User: What surface does this nanobody cover on its target, a putative pre-16S rRNA nuclease from Bacillota?

Target: MEKRIIAFDIGDKRVGVAVSDPFNTFALPASTFFRTKNAEEDAEKLAALAREKEAGLIVCGLPFNFDGSESAQTIKTKKFAQLLEARTELPVVFEDERFTTMEAERVLISGGVRRENRKQSIDSIAASYILEGYLNKRNKGANQ

Starting nanobody: EVQLVESGGGLVQAGGSLRLSCVASGITLEGNVTAWYRQPPGNERDWVATIFLAVTWYADSVKGRFTVSRDNAKNTLYLQMNSLEPEDTATYYCWDFDNDIWGQGTLVTVSS

Predicted structure:
Amino acid sequence: MEKRIIAFDIGDKRVGVAVSDPFNTFALPASTFFRTKNAEEDAEKLAALAREKEAGLIVCGLPFNFDGSESAQTIKTKKFAQLLEARTELPVVFEDERFTTMEAERVLISGGVRRENRKQSIDSIAASYILEGYLNKRNKGANQ
Amino acid sequence: EVQLVESGGGLVQAGGSLRLSCVASGITLEGNVTAWYRQPPGNERDWVATIFLAVTWYADSVKGRFTVSRDNAKNTLYLQMNSLEPEDTATYYCWDFDNDIWGQGTLVTVSS
């Protein structure tokens, strides 16, 4: 049985978390992790979450500028991903996340979710779109 | 004890409708990611639909025909299945992602 896949939408204050379903076919919004001022403590807690979900792969969103160039946030994300890889000893892959937060907010608004509840869930839904992007690529390759 | 119990399955003719229910006890479904899966005879379990808050997602094969919803007062997840086809024949399971709990399943048979 394949292990699950966990995805992180890594921000400065919050990390959105998504996990694949047990069959690795759909991305599920899981939670929002609230960061501390200590990145190593944050990475250890997220590593514990990855172990709890029995993940075998980590997917991190990679925030490029809209033109596809790297940003300061891109560099921060790569550095944090190195901490995750060291703590989990799991492979880390990156997915483009330039539009996932806008899509997450769009679906919450069209579903009629109140503004206060949107703030609680937008990060986990954005992470689920990052993971969906990975799963779509993986499933397309498997069909080949 | 946390438990999910599906009901509402049965035999229905093609083109018909059924509504499945999944009653939760020991947990509150509001705020959780909950989903319907199905397992056709001799096949693997397939994702059908997910609900989180008021946001829903559907497998392409059921879009426009199936609707997932939740009644928070009854702590119950529903799957409304319309325009049923023989290919929809399966055991249907509800799943609560937050607690990683599956129901026992309810059988739906769609005859041509």

Reply: It covers a largely nonpolar surface in two adjoining parts. One is a strand-loop-strand stretch from target V19 to A30, met by the nanobody's framework and all three CDRs. The other, met by CDR2, includes target helix residues V107, L108, S121 and I125 and loop residue V113. Numbering is sequential along each chain rather than by an antibody scheme. All structures and binding outcomes here are computed, not measured.

User: Where does the F52V mutant stand relative to the starting design?

Reply: Behind it in predicted binding. Binder F52, in CDR2, bridges the two parts of the site by resting against target P29, S121 and I125. With valine there is no reliable bound model, and the shorter side chain probably cannot span that gap. The starting design remains the current lead.

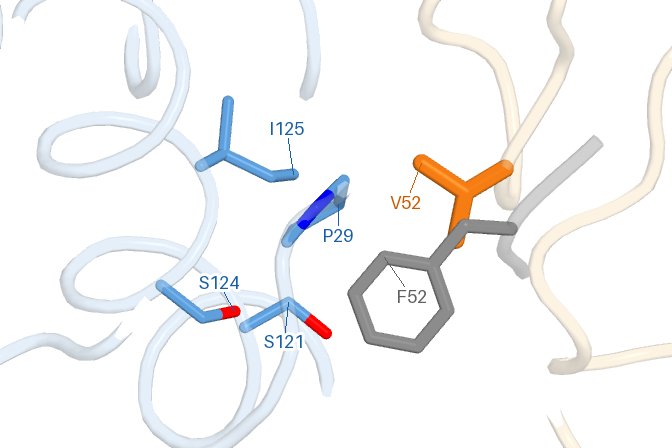
F52V, with the old side chain in gray, the new one in orange, and target P29, S121, S124 and I125 in blue. These views use one predicted model apiece and draw its polar contacts as dashes; the text follows the consensus of the predictions, so the two can differ.

User: Does W95Q improve affinity?

Reply: No, predicted affinity drops sharply. Binder W95, in CDR3, lies against target P22 and L28, while the glutamine mutant cannot be placed with confidence. A flexible polar amide is likely a poor replacement for a broad ring over these nonpolar side chains.

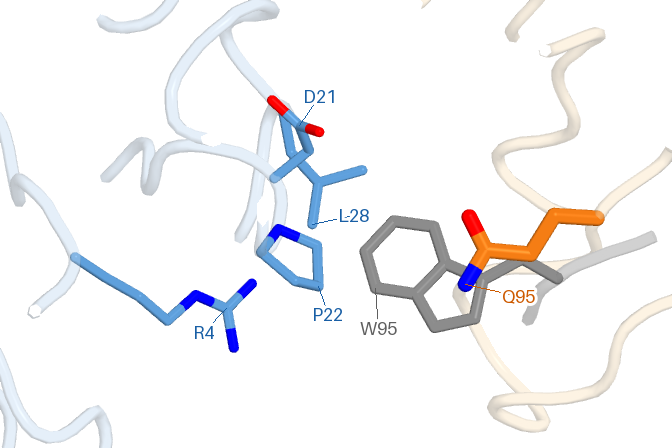
W95Q beside target R4, D21, P22 and L28.

User: Is V55F deleterious to binding?

Reply: Yes, it is predicted to be deleterious. Binder V55, in CDR2, nestles against target V107 and L108. Phenylalanine keeps the position hydrophobic, yet its placement is uncertain, which suggests that size and shape also matter against this helix.

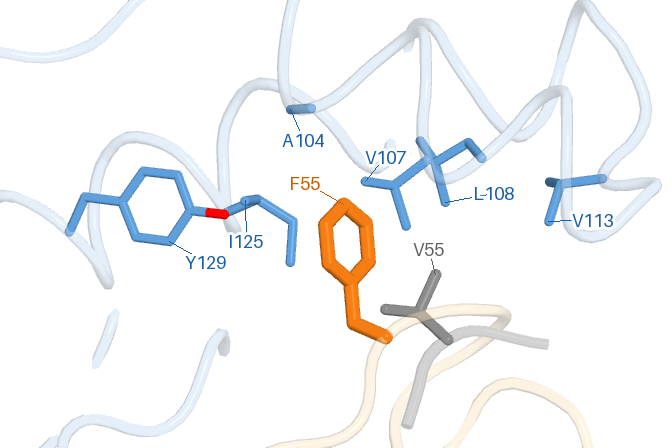
V55F with target A104, V107, L108, V113, I125 and Y129.

User: Would F52T leave the nanobody binding any differently from the current lead?

Reply: Yes, it is expected to bind far more weakly. No dependable arrangement replaces the phenyl ring's contacts with target P29, S121 and I125. Threonine is about the size of valine but carries a hydroxyl, so polarity may compound the loss of reach.

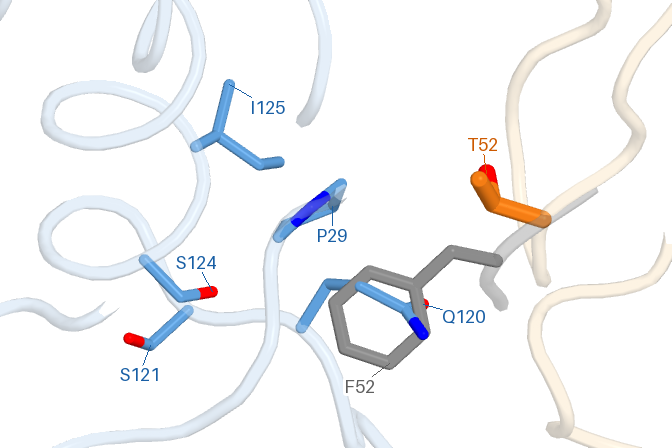
F52T near target P29, Q120, S121, S124 and I125.

User: What does F97W do to binding?

Reply: It weakens predicted binding. Binder F97, in CDR3, sits on the target strand residues V19, L28 and A30. The mutant's contacts are unresolved, but since both side chains are aromatic, the larger indole may simply fit this patch less well.

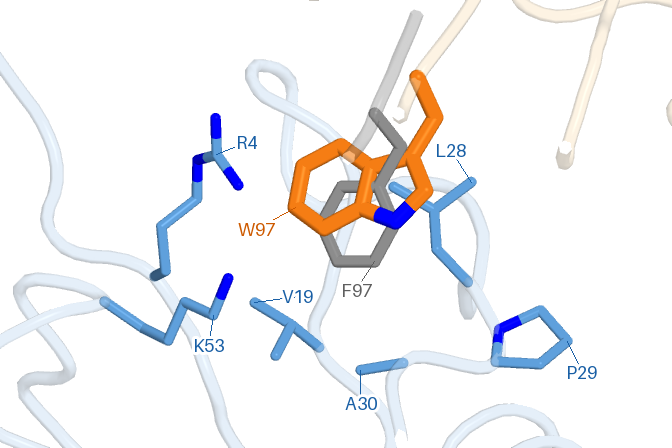
F97W with target R4, V19, L28, P29, A30 and K53.

User: How does V55W compare with the current lead?

Reply: It falls far behind in predicted binding. Valine's fit against target V107 and L108 gives way to a complex that cannot be modelled reliably. Taken with V55F, this suggests that the cost grows with the size of the ring.

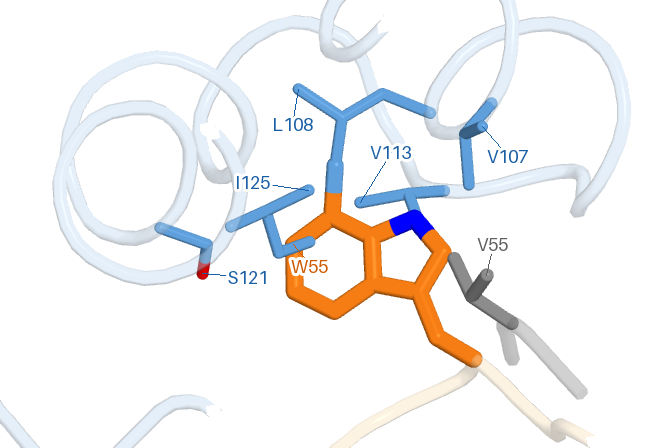
V55W among target V107, L108, V113, S121 and I125.

User: Is affinity any better with V33S?

Reply: No, computed affinity is about steady. Binder V33, in CDR1, leans on target P29, whereas serine hydrogen-bonds to that residue's backbone. Elsewhere, binder A54 gains contact with target G111, and binder W57 with target P29. The new interactions may roughly offset the lost nonpolar contact, and V33S is not carried forward.

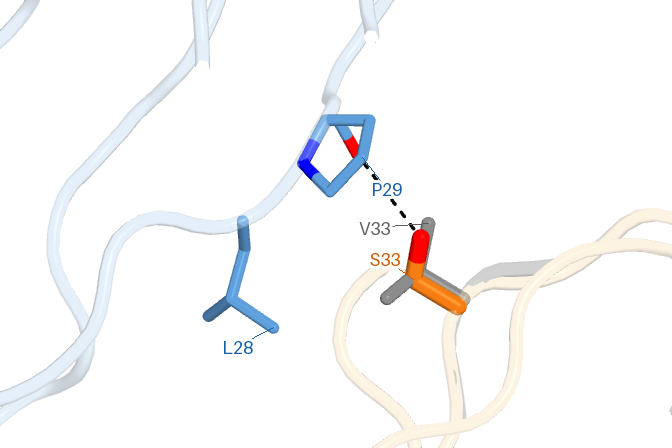
V33S next to target L28 and P29.

User: Does V55D harm binding?

Reply: Yes, the predicted harm is large. Aspartate puts a charge where valine meets target V107 and L108, and no trustworthy bound structure emerges. Bulk is an unlikely cause here. More plausibly, these hydrocarbon side chains cannot compensate a carboxylate for the water it would lose.

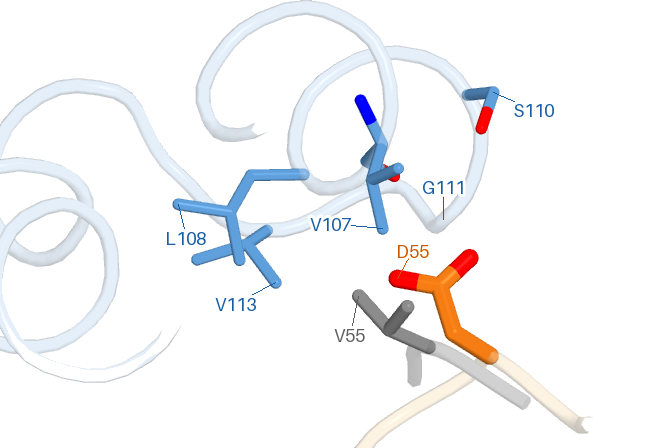
V55D with target V107, L108, S110, G111 and V113.

User: Would the F52W mutant bind any differently?

Reply: Yes, much more weakly, according to the prediction. Phenylalanine fits between target P29, S121 and I125, but tryptophan yields no convincing placement. With both smaller and larger replacements losing ground, this space appears closely matched to a phenyl ring.

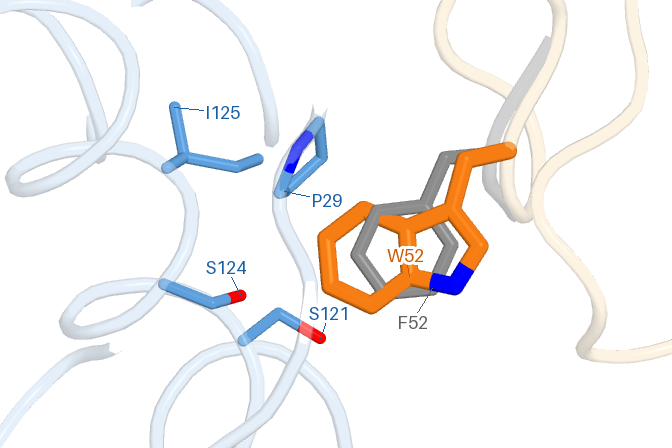
F52W beside target P29, S121, S124 and I125.

User: What effect does T34L have on binding?

Reply: Nothing notable, as modelled binding holds steady. Neither threonine nor leucine at this CDR1 position keeps a consistent contact with the target, which may explain the tolerance. Binder A54 gains contact with target G111, without evident benefit. The starting design is still the current lead.

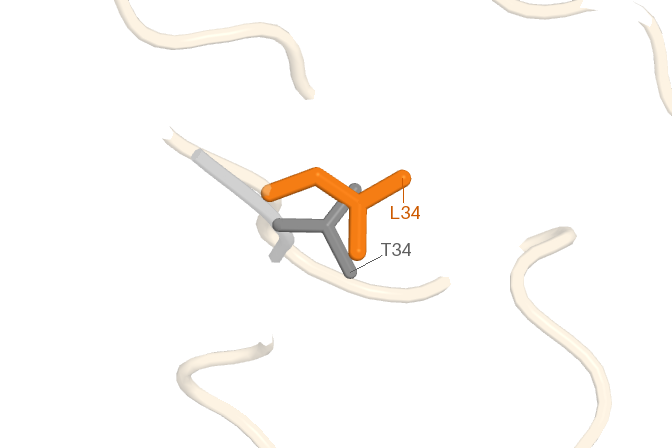
T34L, with no target residue close enough to be drawn.

User: Where does A54G stand against the current lead?

Reply: Ahead of it in predicted binding. Binder A54, in CDR2, only grazes target G111 and V113, and glycine just brushes G111, so the contacts do not explain the gain. Glycine allows backbone angles that alanine disfavors and might let the loop settle more comfortably. The A54G mutant becomes the current lead.

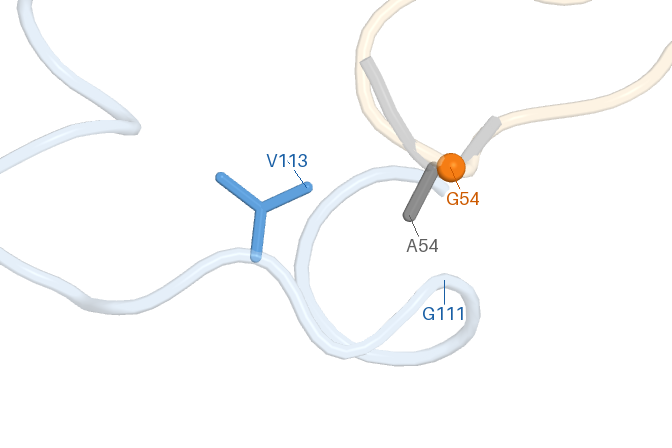
A54G near target G111 and V113.

User: With A54G in place, does V55W improve affinity?

Reply: No, predicted affinity again drops steeply. Binder V55 still rests on target V107 and L108 in the current lead, and the tryptophan mutant again lacks a well-defined bound position. Any freedom that the neighboring glycine adds seems insufficient to make room for an indole.

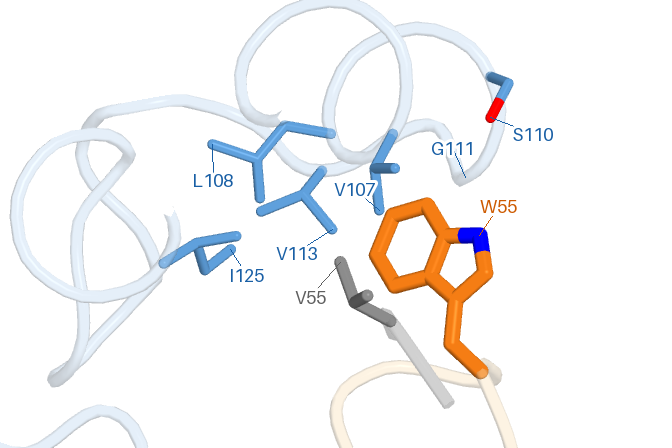
V55W with target V107, L108, S110, G111, V113 and I125.

User: Is W95R a deleterious substitution?

Reply: Yes, it is predicted to be severely deleterious. The tryptophan covers target P22 and L28, and the arginine mutant has no reliable fit, even though the acidic target D21 is nearby. As with glutamine, the likely problem is the loss of a broad nonpolar face.

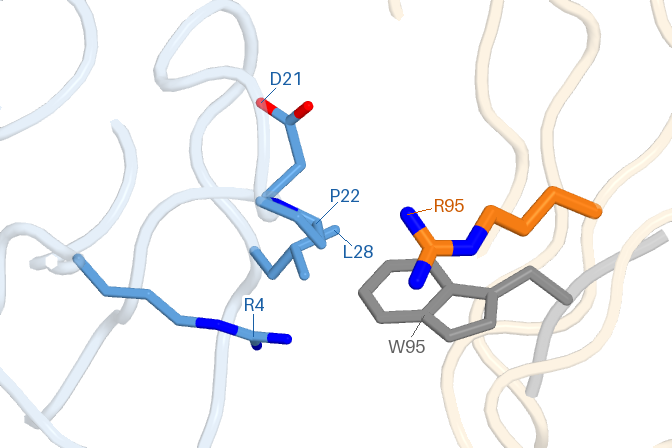
W95R beside target R4, D21, P22 and L28.

User: Would L53I change how the nanobody binds?

Reply: Yes, it is expected to bind more strongly. In the current lead, binder L53 in CDR2 makes only glancing contact with target G111, V113 and S121. Isoleucine settles against target L108 and V113. The two side chains are the same size, so branching closer to the backbone probably presents the nonpolar surface at a better angle. L53I/A54G becomes the current lead.

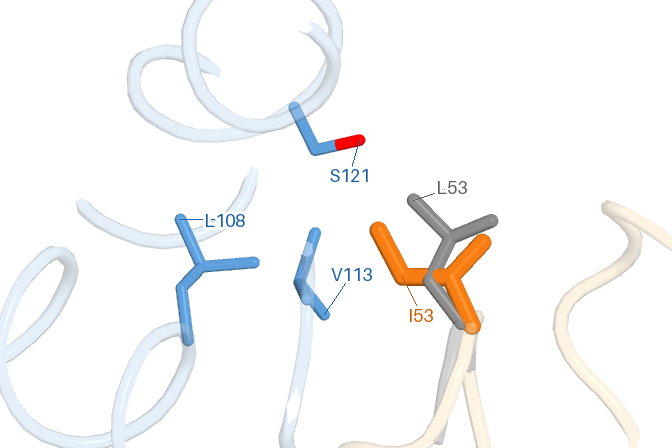
L53I with target L108, V113 and S121.

User: What does T50V do to binding?

Reply: It greatly strengthens predicted binding. Both threonine and valine at this CDR2 position touch target F26. Exchanging a hydroxyl for a methyl keeps the shape and plausibly avoids burying a polar group against the ring.

Nearby, binder D46 gains a hydrogen bond to target T25, and binder W47 comes to rest on the same residue. Binder D46 also ends up close to target D21, a potentially unfavorable pairing of negative charges. The gain may therefore reflect a wider adjustment of the interface as well as the local chemistry. T50V is kept.

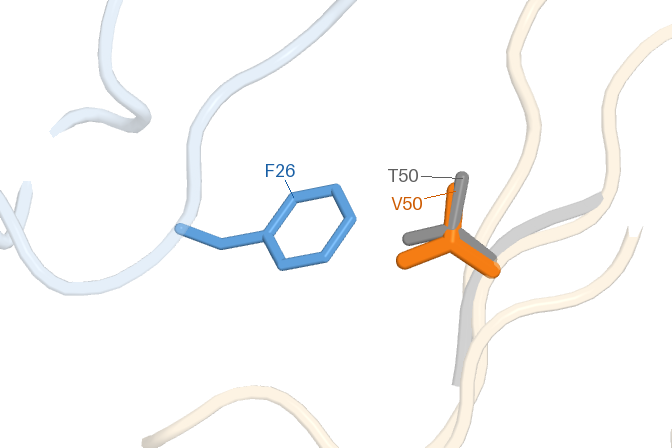
T50V next to target F26.

User: Which design is best overall?

Reply: The T50V/L53I/A54G mutant, which is predicted to bind far better than the starting design and has a confidently modelled interface. All three substitutions lie in CDR2.

Final nanobody: EVQLVESGGGLVQAGGSLRLSCVASGITLEGNVTAWYRQPPGNERDWVAVIFIGVTWYADSVKGRFTVSRDNAKNTLYLQMNSLEPEDTATYYCWDFDNDIWGQGTLVTVSS

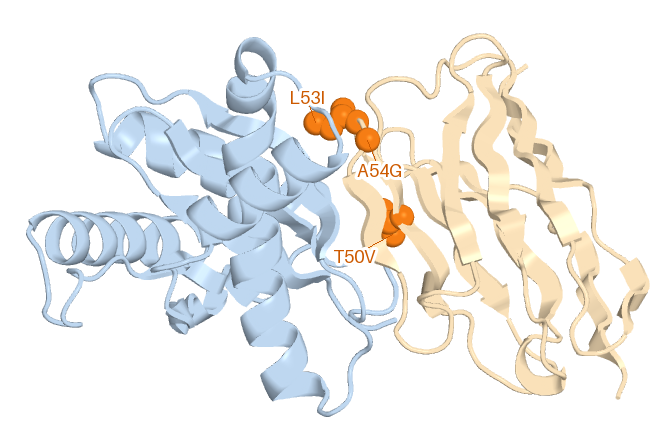
The whole final complex, with the target in pale blue, the binder in pale orange and the T50V/L53I/A54G substitutions as orange spheres.

User: What does this target want from a binder?

Reply: The predictions favor closely fitted nonpolar side chains. Among the binder's aromatics, that means F52 between target P29, S121 and I125, W95 over target P22 and L28, and F97 against target L28 and A30. Among its aliphatics, it means the beta-branched V50 on target F26, I53 on target L108 and V113, and V55 on target V107 and L108. Glycine is preferred to alanine at binder position 54, while positions 33 and 34 each tolerate the one substitution tried.

In the final model, binder Y37, R45 and W102 surround target F23, and binder W47 and W57 meet target F26. Hydrogen bonds join binder Y37, D46 and W57 to target D21, T25 and Y129, respectively. No mutant tests these binder positions, so their individual importance is uncertain.

The predictions argue against aromatic bulk or a negative charge at binder position 55, small side chains at 52, tryptophan at 52 or 97, and glutamine or arginine at 95. They favor keeping the aromatic contacts and refining CDR2 through small changes in shape and polarity.